User: The target is a DUF2948 domain-containing protein from Candidatus Paracaedibacteraceae, and the binder is a 67-residue minibinder.

Target: MDTHKLKPLKLIAKDLEDLQILAAHLQDAILPFMSMQYDAETKTFRALANRFCWEHVEMEFEGDPLYHRVHSGLEIHNVDKVLHKGFDLTNEAQDYNLLTLHGEIEGAIHLVFSGGSEIRVETDDIHLHLGDVQHPWPTRHKPKHIHEHLEDLKDVS

Starting design: QLEKELEEALKNPKKNAKDQWKKSKDGGWGEIPAIDSSDLSSINKLIIKLFKEIYENNKDKILAKDQ

Predicted starting complex, target first:
């Protein structure tokens, strides 16, 4: 049950295969609208993510499932332009629930949120970092599975 | 520390408006403009500072497919 023994995720994605794995770790992550930024000087799109720790989903405490969430940083590098669709620009305190993150050969990475919001990141060289910021915290709530759970994703941990 | 400052700023986003974001038209795409890195008093500065810390703490990252 020691949450301080959980190793932080520290991942790089350099191709579409890596991107798919990184996307699985970000399933149902909660991204604050105000954390999203594009830094043209470094060609980096950044966002914070309150992510569900899918890599620890099988853990138990006293015979009952115990789940975890953690704050993570997502960086997308080599970005030429970032587009948005469906965001409520008048409610800057809103959080957005990430459903999927996927790439197109030779052009873009898409972030698709529940409720229909999307971000399109234009890049021709896939390079992403995902890094946990601090220790996970426990929760009894597991995200719903209707359209987001991908049972075929490999658990490499 | 820095994470707590950021959480408080995200809950109360005074003067941190994304008003430079161009609204999408007719269901199309709007553009997220680049931040002004000279802005010393915005939530954007806190985020940059946090990501520098994340980078320094996570230099030994591995490829997702190799985990």
């Amino acid at each position: 049950m020691d949450t301080h023994k959980l190793k932080p995720l520290k991942l790089i994605a350099k191709d579409l295969e890596d991107l798919q794995i990184l996307a699985a770790h970000l399933q149902d992550a909660i991204l604050p609208f105000m954390s999203m930024q594009y830094d043209a000087e470094t060609k980096t799109f950044r966002a914070l993510a309150n992510r569900f720790c899918w890599e620890h989903v099988e853990m138990e405490f006293e015979g009952d499932p115990l789940y975890h969430r953690v704050h993570s940083g997502l960086e997308i590098h080599n970005v030429d332009k970032v587009l948005h669709k469906g965001f409520d620009l008048t409610n800057e305190a809103q959080d957005y629930n990430l459903l999927t993150l996927h790439g197109e050969i030779e052009g873009a990475i898409h972030l698709v949120f529940s409720g229909g919001s999307e971000i399109r990141v234009e890049t021709d060289d896939i390079h992403l970092h995902l890094g946990d910021v601090q220790h996970p915290w426990p929760t009894r709530h597991k995200p719903k599975h209707i359209h987001e759970h991908l049972e075929d994703l490999k658990d490499v941990s | 520390q820095l994470e707590k400052e950021l959480e408080e700023a995200l809950k109360n986003p005074k003067k941190n408006a994304k008003d430079q974001w161009k609204k999408s038209k007719d269901g199309g795409w709007g553009e997220i403009p680049a931040i002004d890195s000279s802005d010393l008093s915005s939530i954007n500065k806190l985020i940059i500072k946090l990501f520098k810390e994340i980078y320094e703490n996570n230099k030994d990252k591995i490829l997702a497919k190799d985990q």

How does the binder sit?

Advisor: Its first helix meets target M34, L48 and H71. A long loop follows, laying W21 against target F33 and pairing backbones with target V82, H84 and Y38. The second helix covers the strands around target L48 and G73, and the tail runs along target K10 and I12, with K65 forming salt bridges to target D15 and D18. All structures and effects here come from computation, not experiment.

User: What happens with N16→E, K18→H and I47→Q in the binder?

Advisor: They are expected to hurt badly, leaving no reliable pose. In the parent sequence, N16 touches target M34, K18 hydrogen-bonds to the backbone of target M34 and M36, and I47 rests on target S35 and Q37. Any of the substitutions could be responsible.

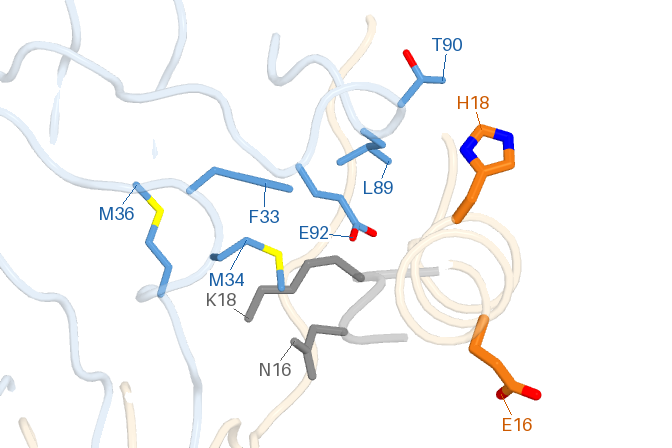
K18→H and N16→E near target F33, M34 and M36, with old side chains gray, new ones orange and target residues blue. These views use one predicted model apiece and draw its polar contacts as dashes; the text follows the consensus of the predictions, so the two can differ.

User: And W29→Y, I43→A and Q67→H?

Advisor: This mutant falls far behind in the prediction, with no dependable placement. W29 normally spreads across target L83, K85, H110 and R120, I43 touches target M34, and Q67 hydrogen-bonds to target H25. The smaller side chains at 29 and 43 may cover too little surface.

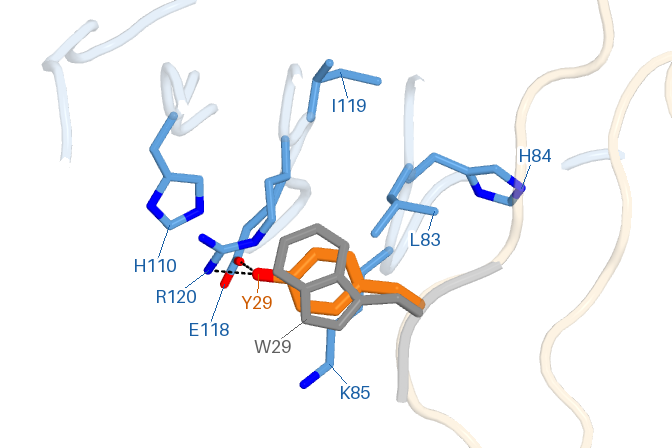
W29→Y beside target L83, K85, H110 and R120.

User: What about W29→E alone?

Advisor: The predicted effect is strongly negative, and the pose becomes uncertain. Glutamate presumably cannot replace the broad indole ring on that patch, despite the basic target residues there, and it may be repelled by target E118.

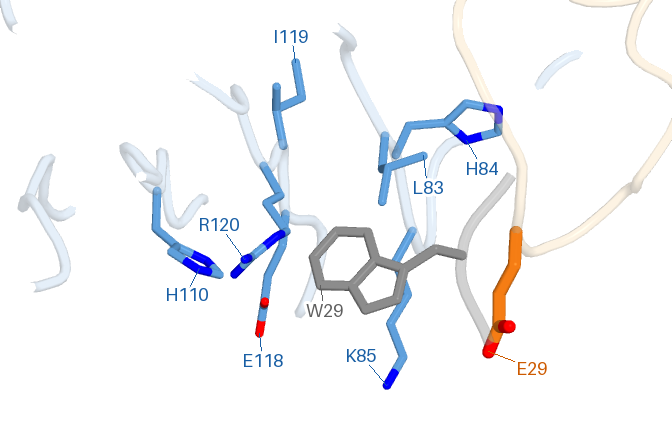
W29→E beside target K85, E118 and R120.

User: How does A34→V do?

Advisor: It is predicted to bind far worse. A34 lies against target Y38 and A40, whereas valine yields no trustworthy complex. A branched side chain may crowd this spot, right beside a backbone pairing.

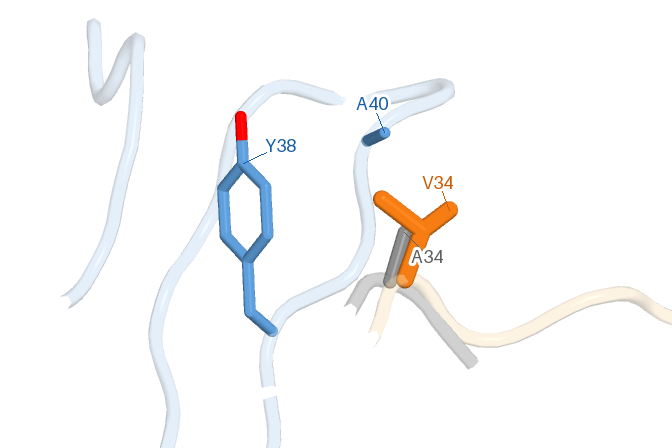
A34→V next to target Y38 and A40.

User: What of K18→P, W21→F and S38→K?

Advisor: They come out ahead in the prediction, and this mutant becomes the parent sequence. P18 gives up lysine's hydrogen bonds and touches target F33 and E92. F21 keeps target F33, H84 and L89 but loses M36, while position 38 makes no lasting contact either way. Proline may stiffen the loop, though its share is not isolated.

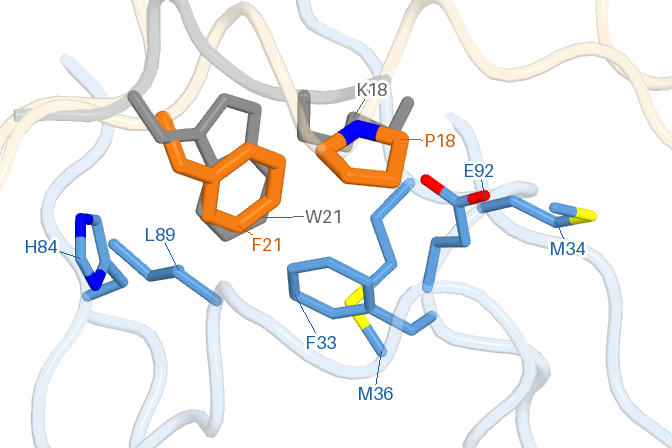
W21→F and K18→P among target F33, H84, L89 and E92.

User: Next, E31→S, I35→F and N44→S?

Advisor: These are expected to hurt greatly, and no convincing pose emerges. In the parent sequence, E31 lies on target K81 and L83, I35 pairs its backbone with target Y38 and A40, and N44 hydrogen-bonds to the backbone of target S35. The bulky ring or either shortened side chain could be the cause.

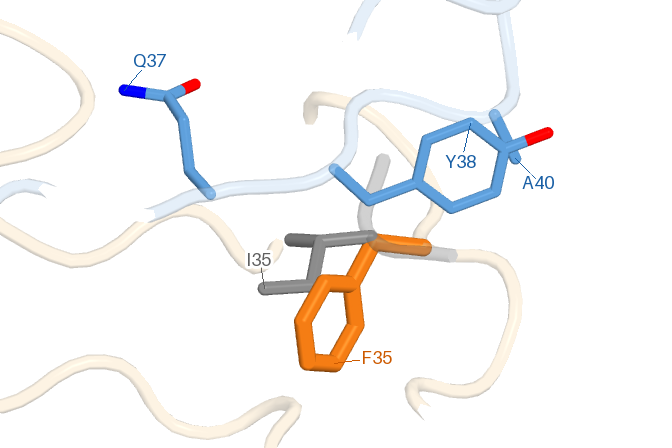
I35→F by target Q37, Y38 and A40.

User: What do A17→M, F51→W and I62→P do?

Advisor: The mutant is predicted to bind worse. M17 newly reaches target F33, M34 and E92. W51 trades target L130 for V133 and hydrogen-bonds to the backbone of target G131, and P62 stays paired with target I12. Binder P18 and I47 lose contacts, however, so the larger residues may displace their neighbours.

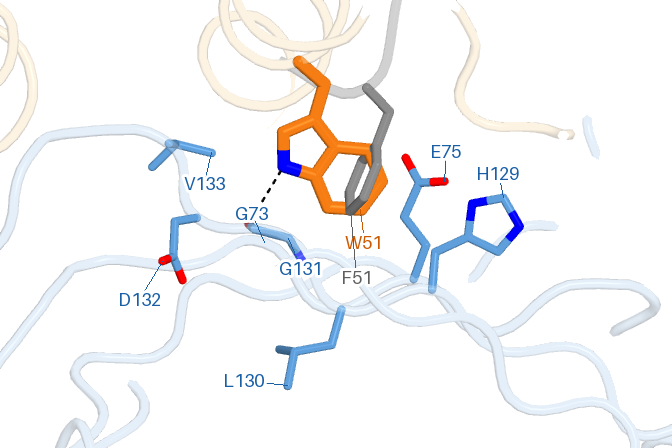
F51→W near target H129, L130, G131 and V133.

User: How about Q20→R, I47→F and I54→L?

Advisor: The predicted effect is negative. R20 drops a marginal contact with target Q37, F47 adds target L74 to isoleucine's partners, and L54 still touches target K10 and G131. These small shifts do not explain the result.

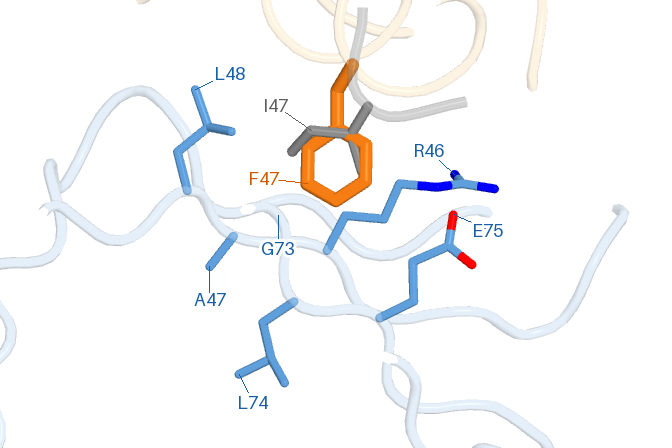
I47→F over target R46, L48, G73 and L74.

User: And E3→L, L6→D and S37→I?

Advisor: They come out far behind in the prediction, without a credible pose. Leucine and isoleucine cannot make the side-chain hydrogen bonds from E3 to target H135 and from S37 to target D39 and E41. Aspartate puts a charge where L6 meets target L48 and H71. Each is a plausible cost.

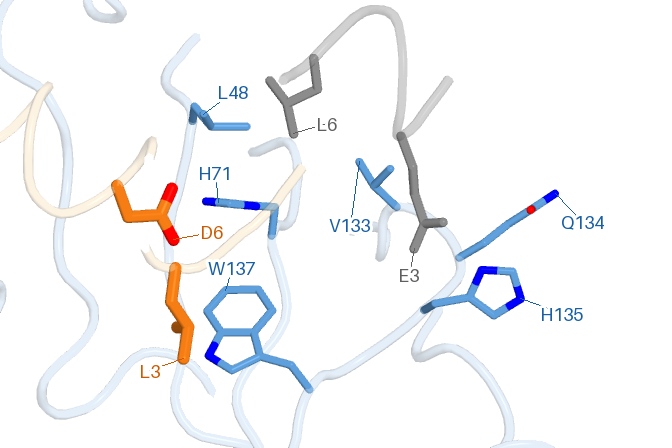
E3→L and L6→D near target L48, H71 and H135.

User: What about I35→V, I54→A and N58→G?

Advisor: They are expected to hurt. V35 preserves the backbone pairing and adds contact with target Q37. A54 hydrogen-bonds to target K10 through its backbone but loses isoleucine's packing against target K10 and G131, and G58 no longer grazes target K10. Thinner coverage there may be the problem.

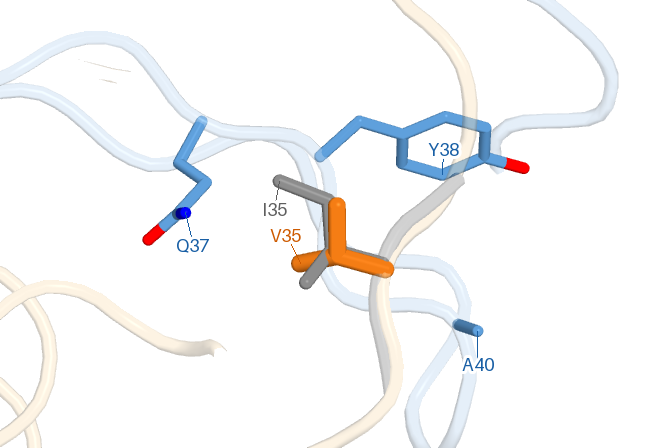
I35→V alongside target Q37, Y38 and A40.

User: What does L40→F do by itself?

Advisor: It is predicted to bind much worse. L40 rests against target Q37 and D39, but phenylalanine finds no stable partner. Binder L6, L10 and P18 also lose contacts, suggesting that the ring shifts how the whole binder sits.

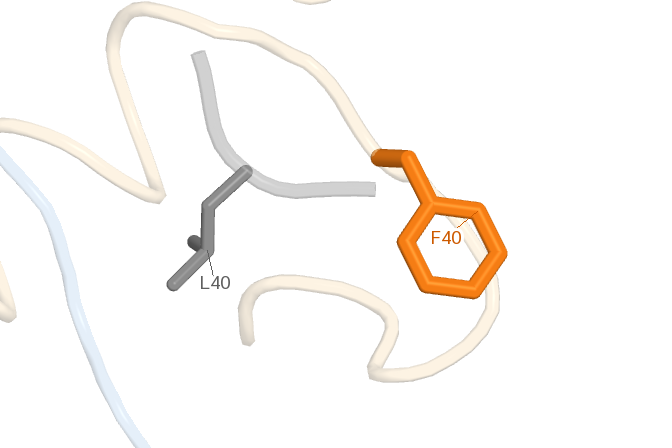
L40→F, with no target residue close enough to be drawn.

User: And I35→L?

Advisor: It comes out behind in the prediction. Leucine touches target Q37 and keeps the backbone bond to target Y38, but loses the one to A40. Nearby, binder S37 lets go of target D39 and E41. A side chain branched at the beta carbon, like isoleucine or valine, may hold this extended backbone better.

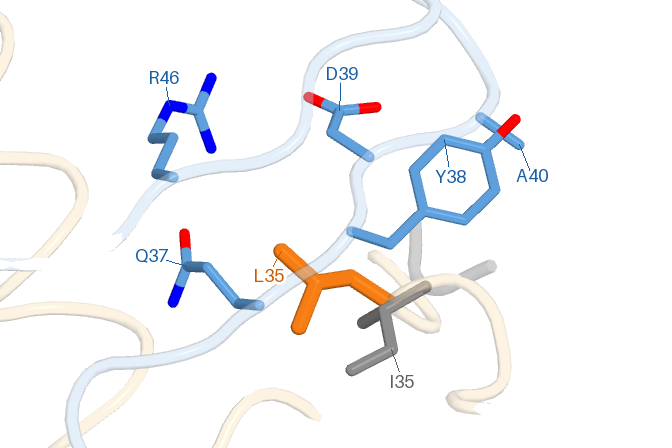
I35→L near target Q37, Y38, D39 and A40.

User: How does Q20→N fare?

Advisor: It is expected to help, and it joins the parent sequence. Glutamine only brushes target Q37, and asparagine has no persistent target contact. Binder P13 gains target E92 and A93, and binder A17 gains target F33, although binder I47 loses some contacts. The benefit is probably indirect, through the loop's shape.

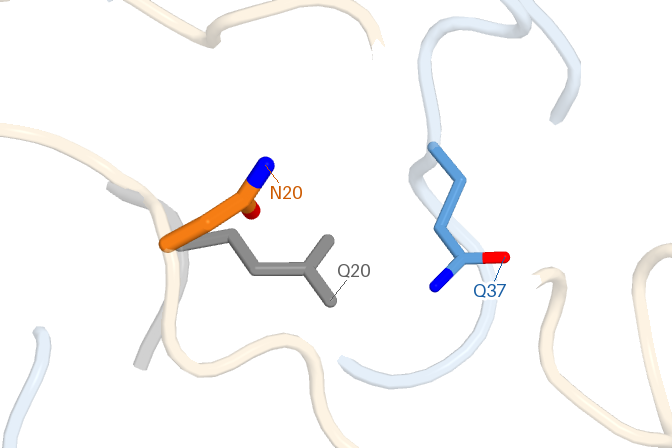
Q20→N with target Q37.

User: What happens with G28→W, I32→M and A64→L?

Advisor: The predicted effect is sharply negative. W28, like glycine, only skims target H84 and K85. M32 keeps its pairing with target V82 and extends toward target M36, Y38 and F45. L64 touches target L11 and I21 but loses alanine's backbone bond to target I12. That loss could matter, as could replacing a flexible glycine.

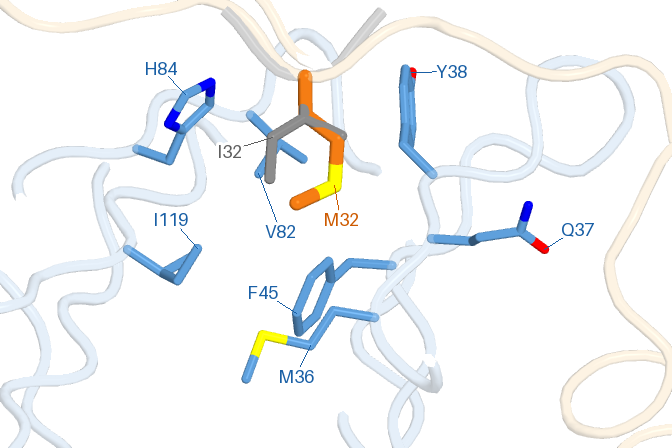
I32→M among target M36, Y38, F45 and V82.

User: And K14→H, F21→M and I35→V?

Advisor: This mutant is predicted to bind worse. Position 14 stays peripheral, M21 retains target F33, H84 and L89, and V35 keeps its pairing. Binder P13, A17 and P18 each lose a contact, perhaps because methionine supports the loop less well than a ring.

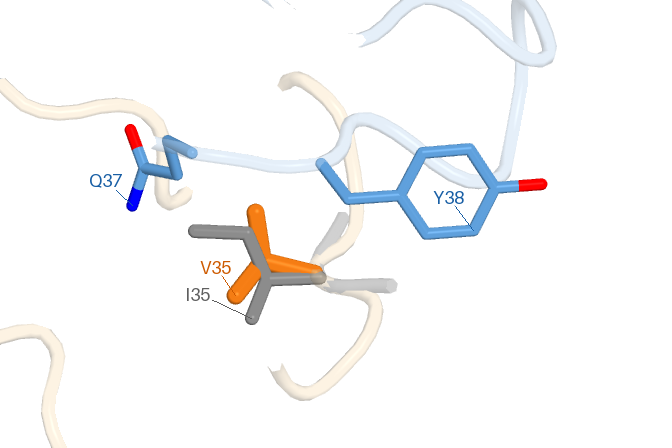
I35→V beside target Q37 and Y38.

User: What about L6→I, I47→K and F51→L?

Advisor: They are expected to hurt severely, with no reliable complex predicted. In the parent sequence, L6 and I47 both touch target L48, and F51 covers target G73, E75 and H129 through G131. Lysine brings a positive charge near target R46, and leucine offers less surface than the ring, but neither effect is isolated.

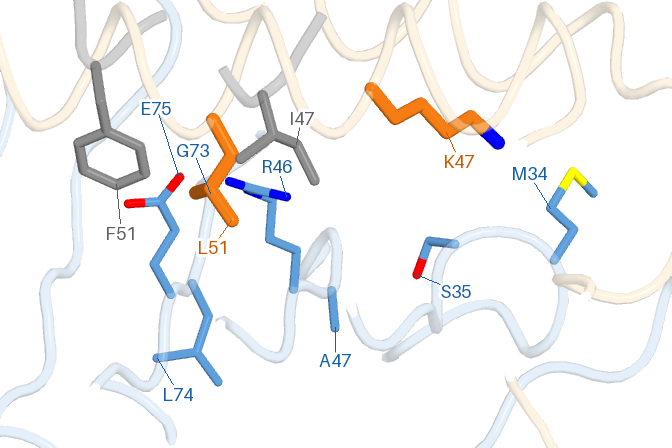
F51→L and I47→K near target R46, A47, G73 and E75.

User: How do F21→W, S24→T and I35→V turn out?

Advisor: The predicted effect is positive, and they carry forward into the parent sequence. W21 keeps phenylalanine's partners and adds target M36 and F87. T24 just reaches target H84, and V35 adds target Q37 while staying paired. Fuller hydrophobic coverage by tryptophan is a plausible reason, but an earlier gain included the reverse substitution, and V35 also appears in mutants that fall behind, so the credit is uncertain.

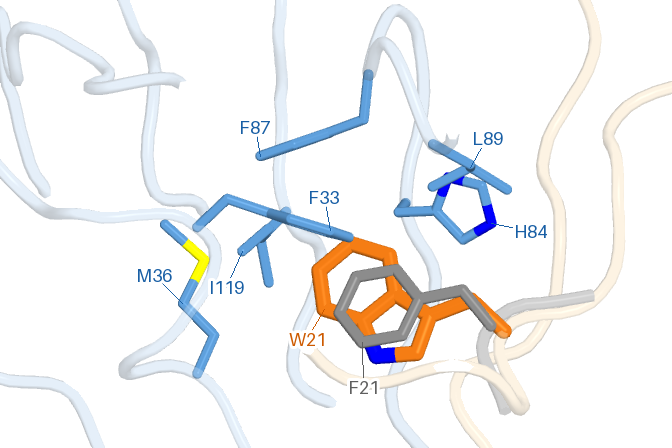
F21→W among target F33, M36, H84, F87 and L89.

User: And E31→V, I32→V and I47→T?

Advisor: They land far behind in the prediction. V31 moves from target K81 to L83, and V32 keeps isoleucine's contacts with target V82 and H84. T47 loses target R46, A47 and E75 and hardly reaches target L48. That weakened helix packing is the likeliest cause.

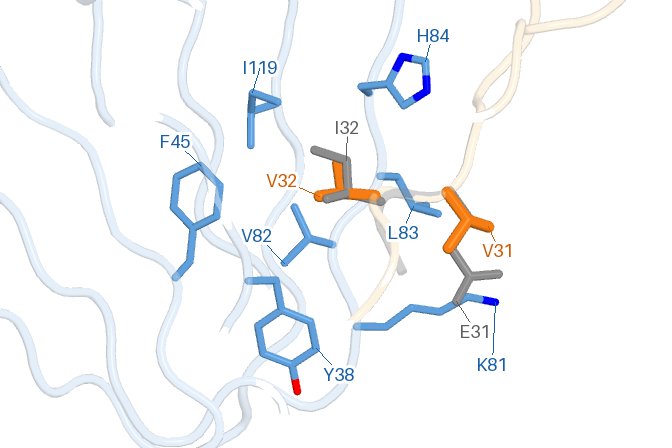
I32→V and E31→V by target K81, V82, L83 and H84.

User: What of E7→L, L10→E and L40→I?

Advisor: The mutant is predicted to bind far worse. L7 loses a faint contact with target H71, and I40 still touches target D39. E10 keeps target M34 but loses P32 and L48, while binder P13 and A17 come away from target M34. A charge probably suits this hydrophobic patch poorly.

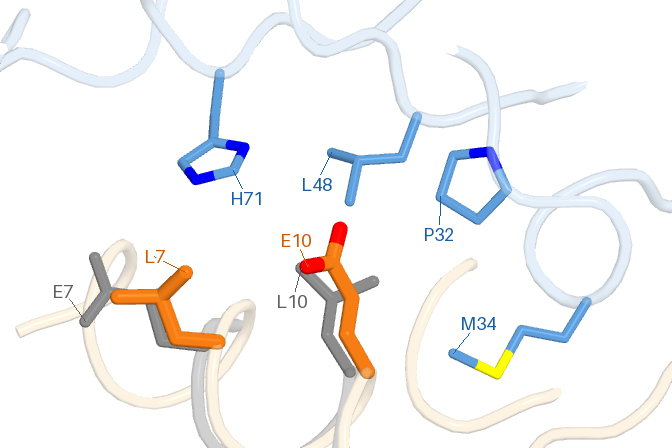
L10→E and E7→L near target P32, M34, L48 and H71.

User: Which design is best overall?

Advisor: The one carrying K18→P, Q20→N, S24→T, I35→V and S38→K, with tryptophan restored at 21. It is predicted to bind far better than the start, with a confidently modelled interface.

Final design: QLEKELEEALKNPKKNAPDNWKKTKDGGWGEIPAVDSKDLSSINKLIIKLFKEIYENNKDKILAKDQ

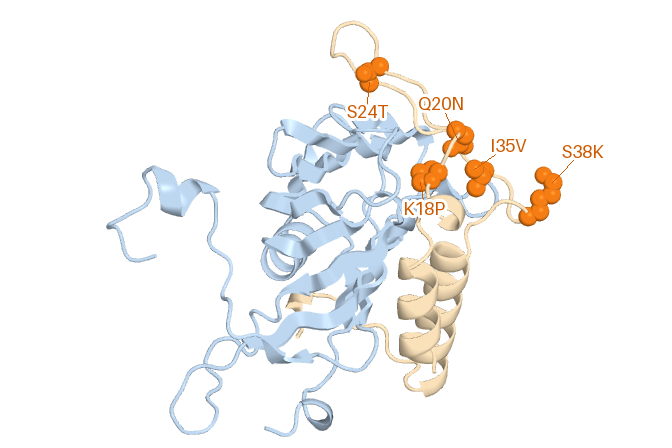
The whole final complex, with the target pale blue, the binder pale orange and side chains that differ from the start as orange spheres.

User: So what does this target want from a binder?

Advisor: The predictions favor tryptophan at binder position 29, over target L83, H110 and R120, and an aromatic ring at 21, against target F33 and L89. They favor hydrophobic helix faces, with L6 and L10 around target L48 and M34, and I47, F51 and I54 on the strands near target G73 and G131. Backbone pairing from binder 30, 32, 35, 62 and 64 ties the binder to the target's strands, and K65 complements target D15 and D18.

Single substitutions support keeping W29, a small alanine at 34, leucine over phenylalanine at 40, asparagine over glutamine at 20, and isoleucine over leucine at 35, where valine is also tolerated. Less directly, the combined mutants argue against charged or polar residues at 6, 10 and 47, and against adding bulk merely to gain contacts.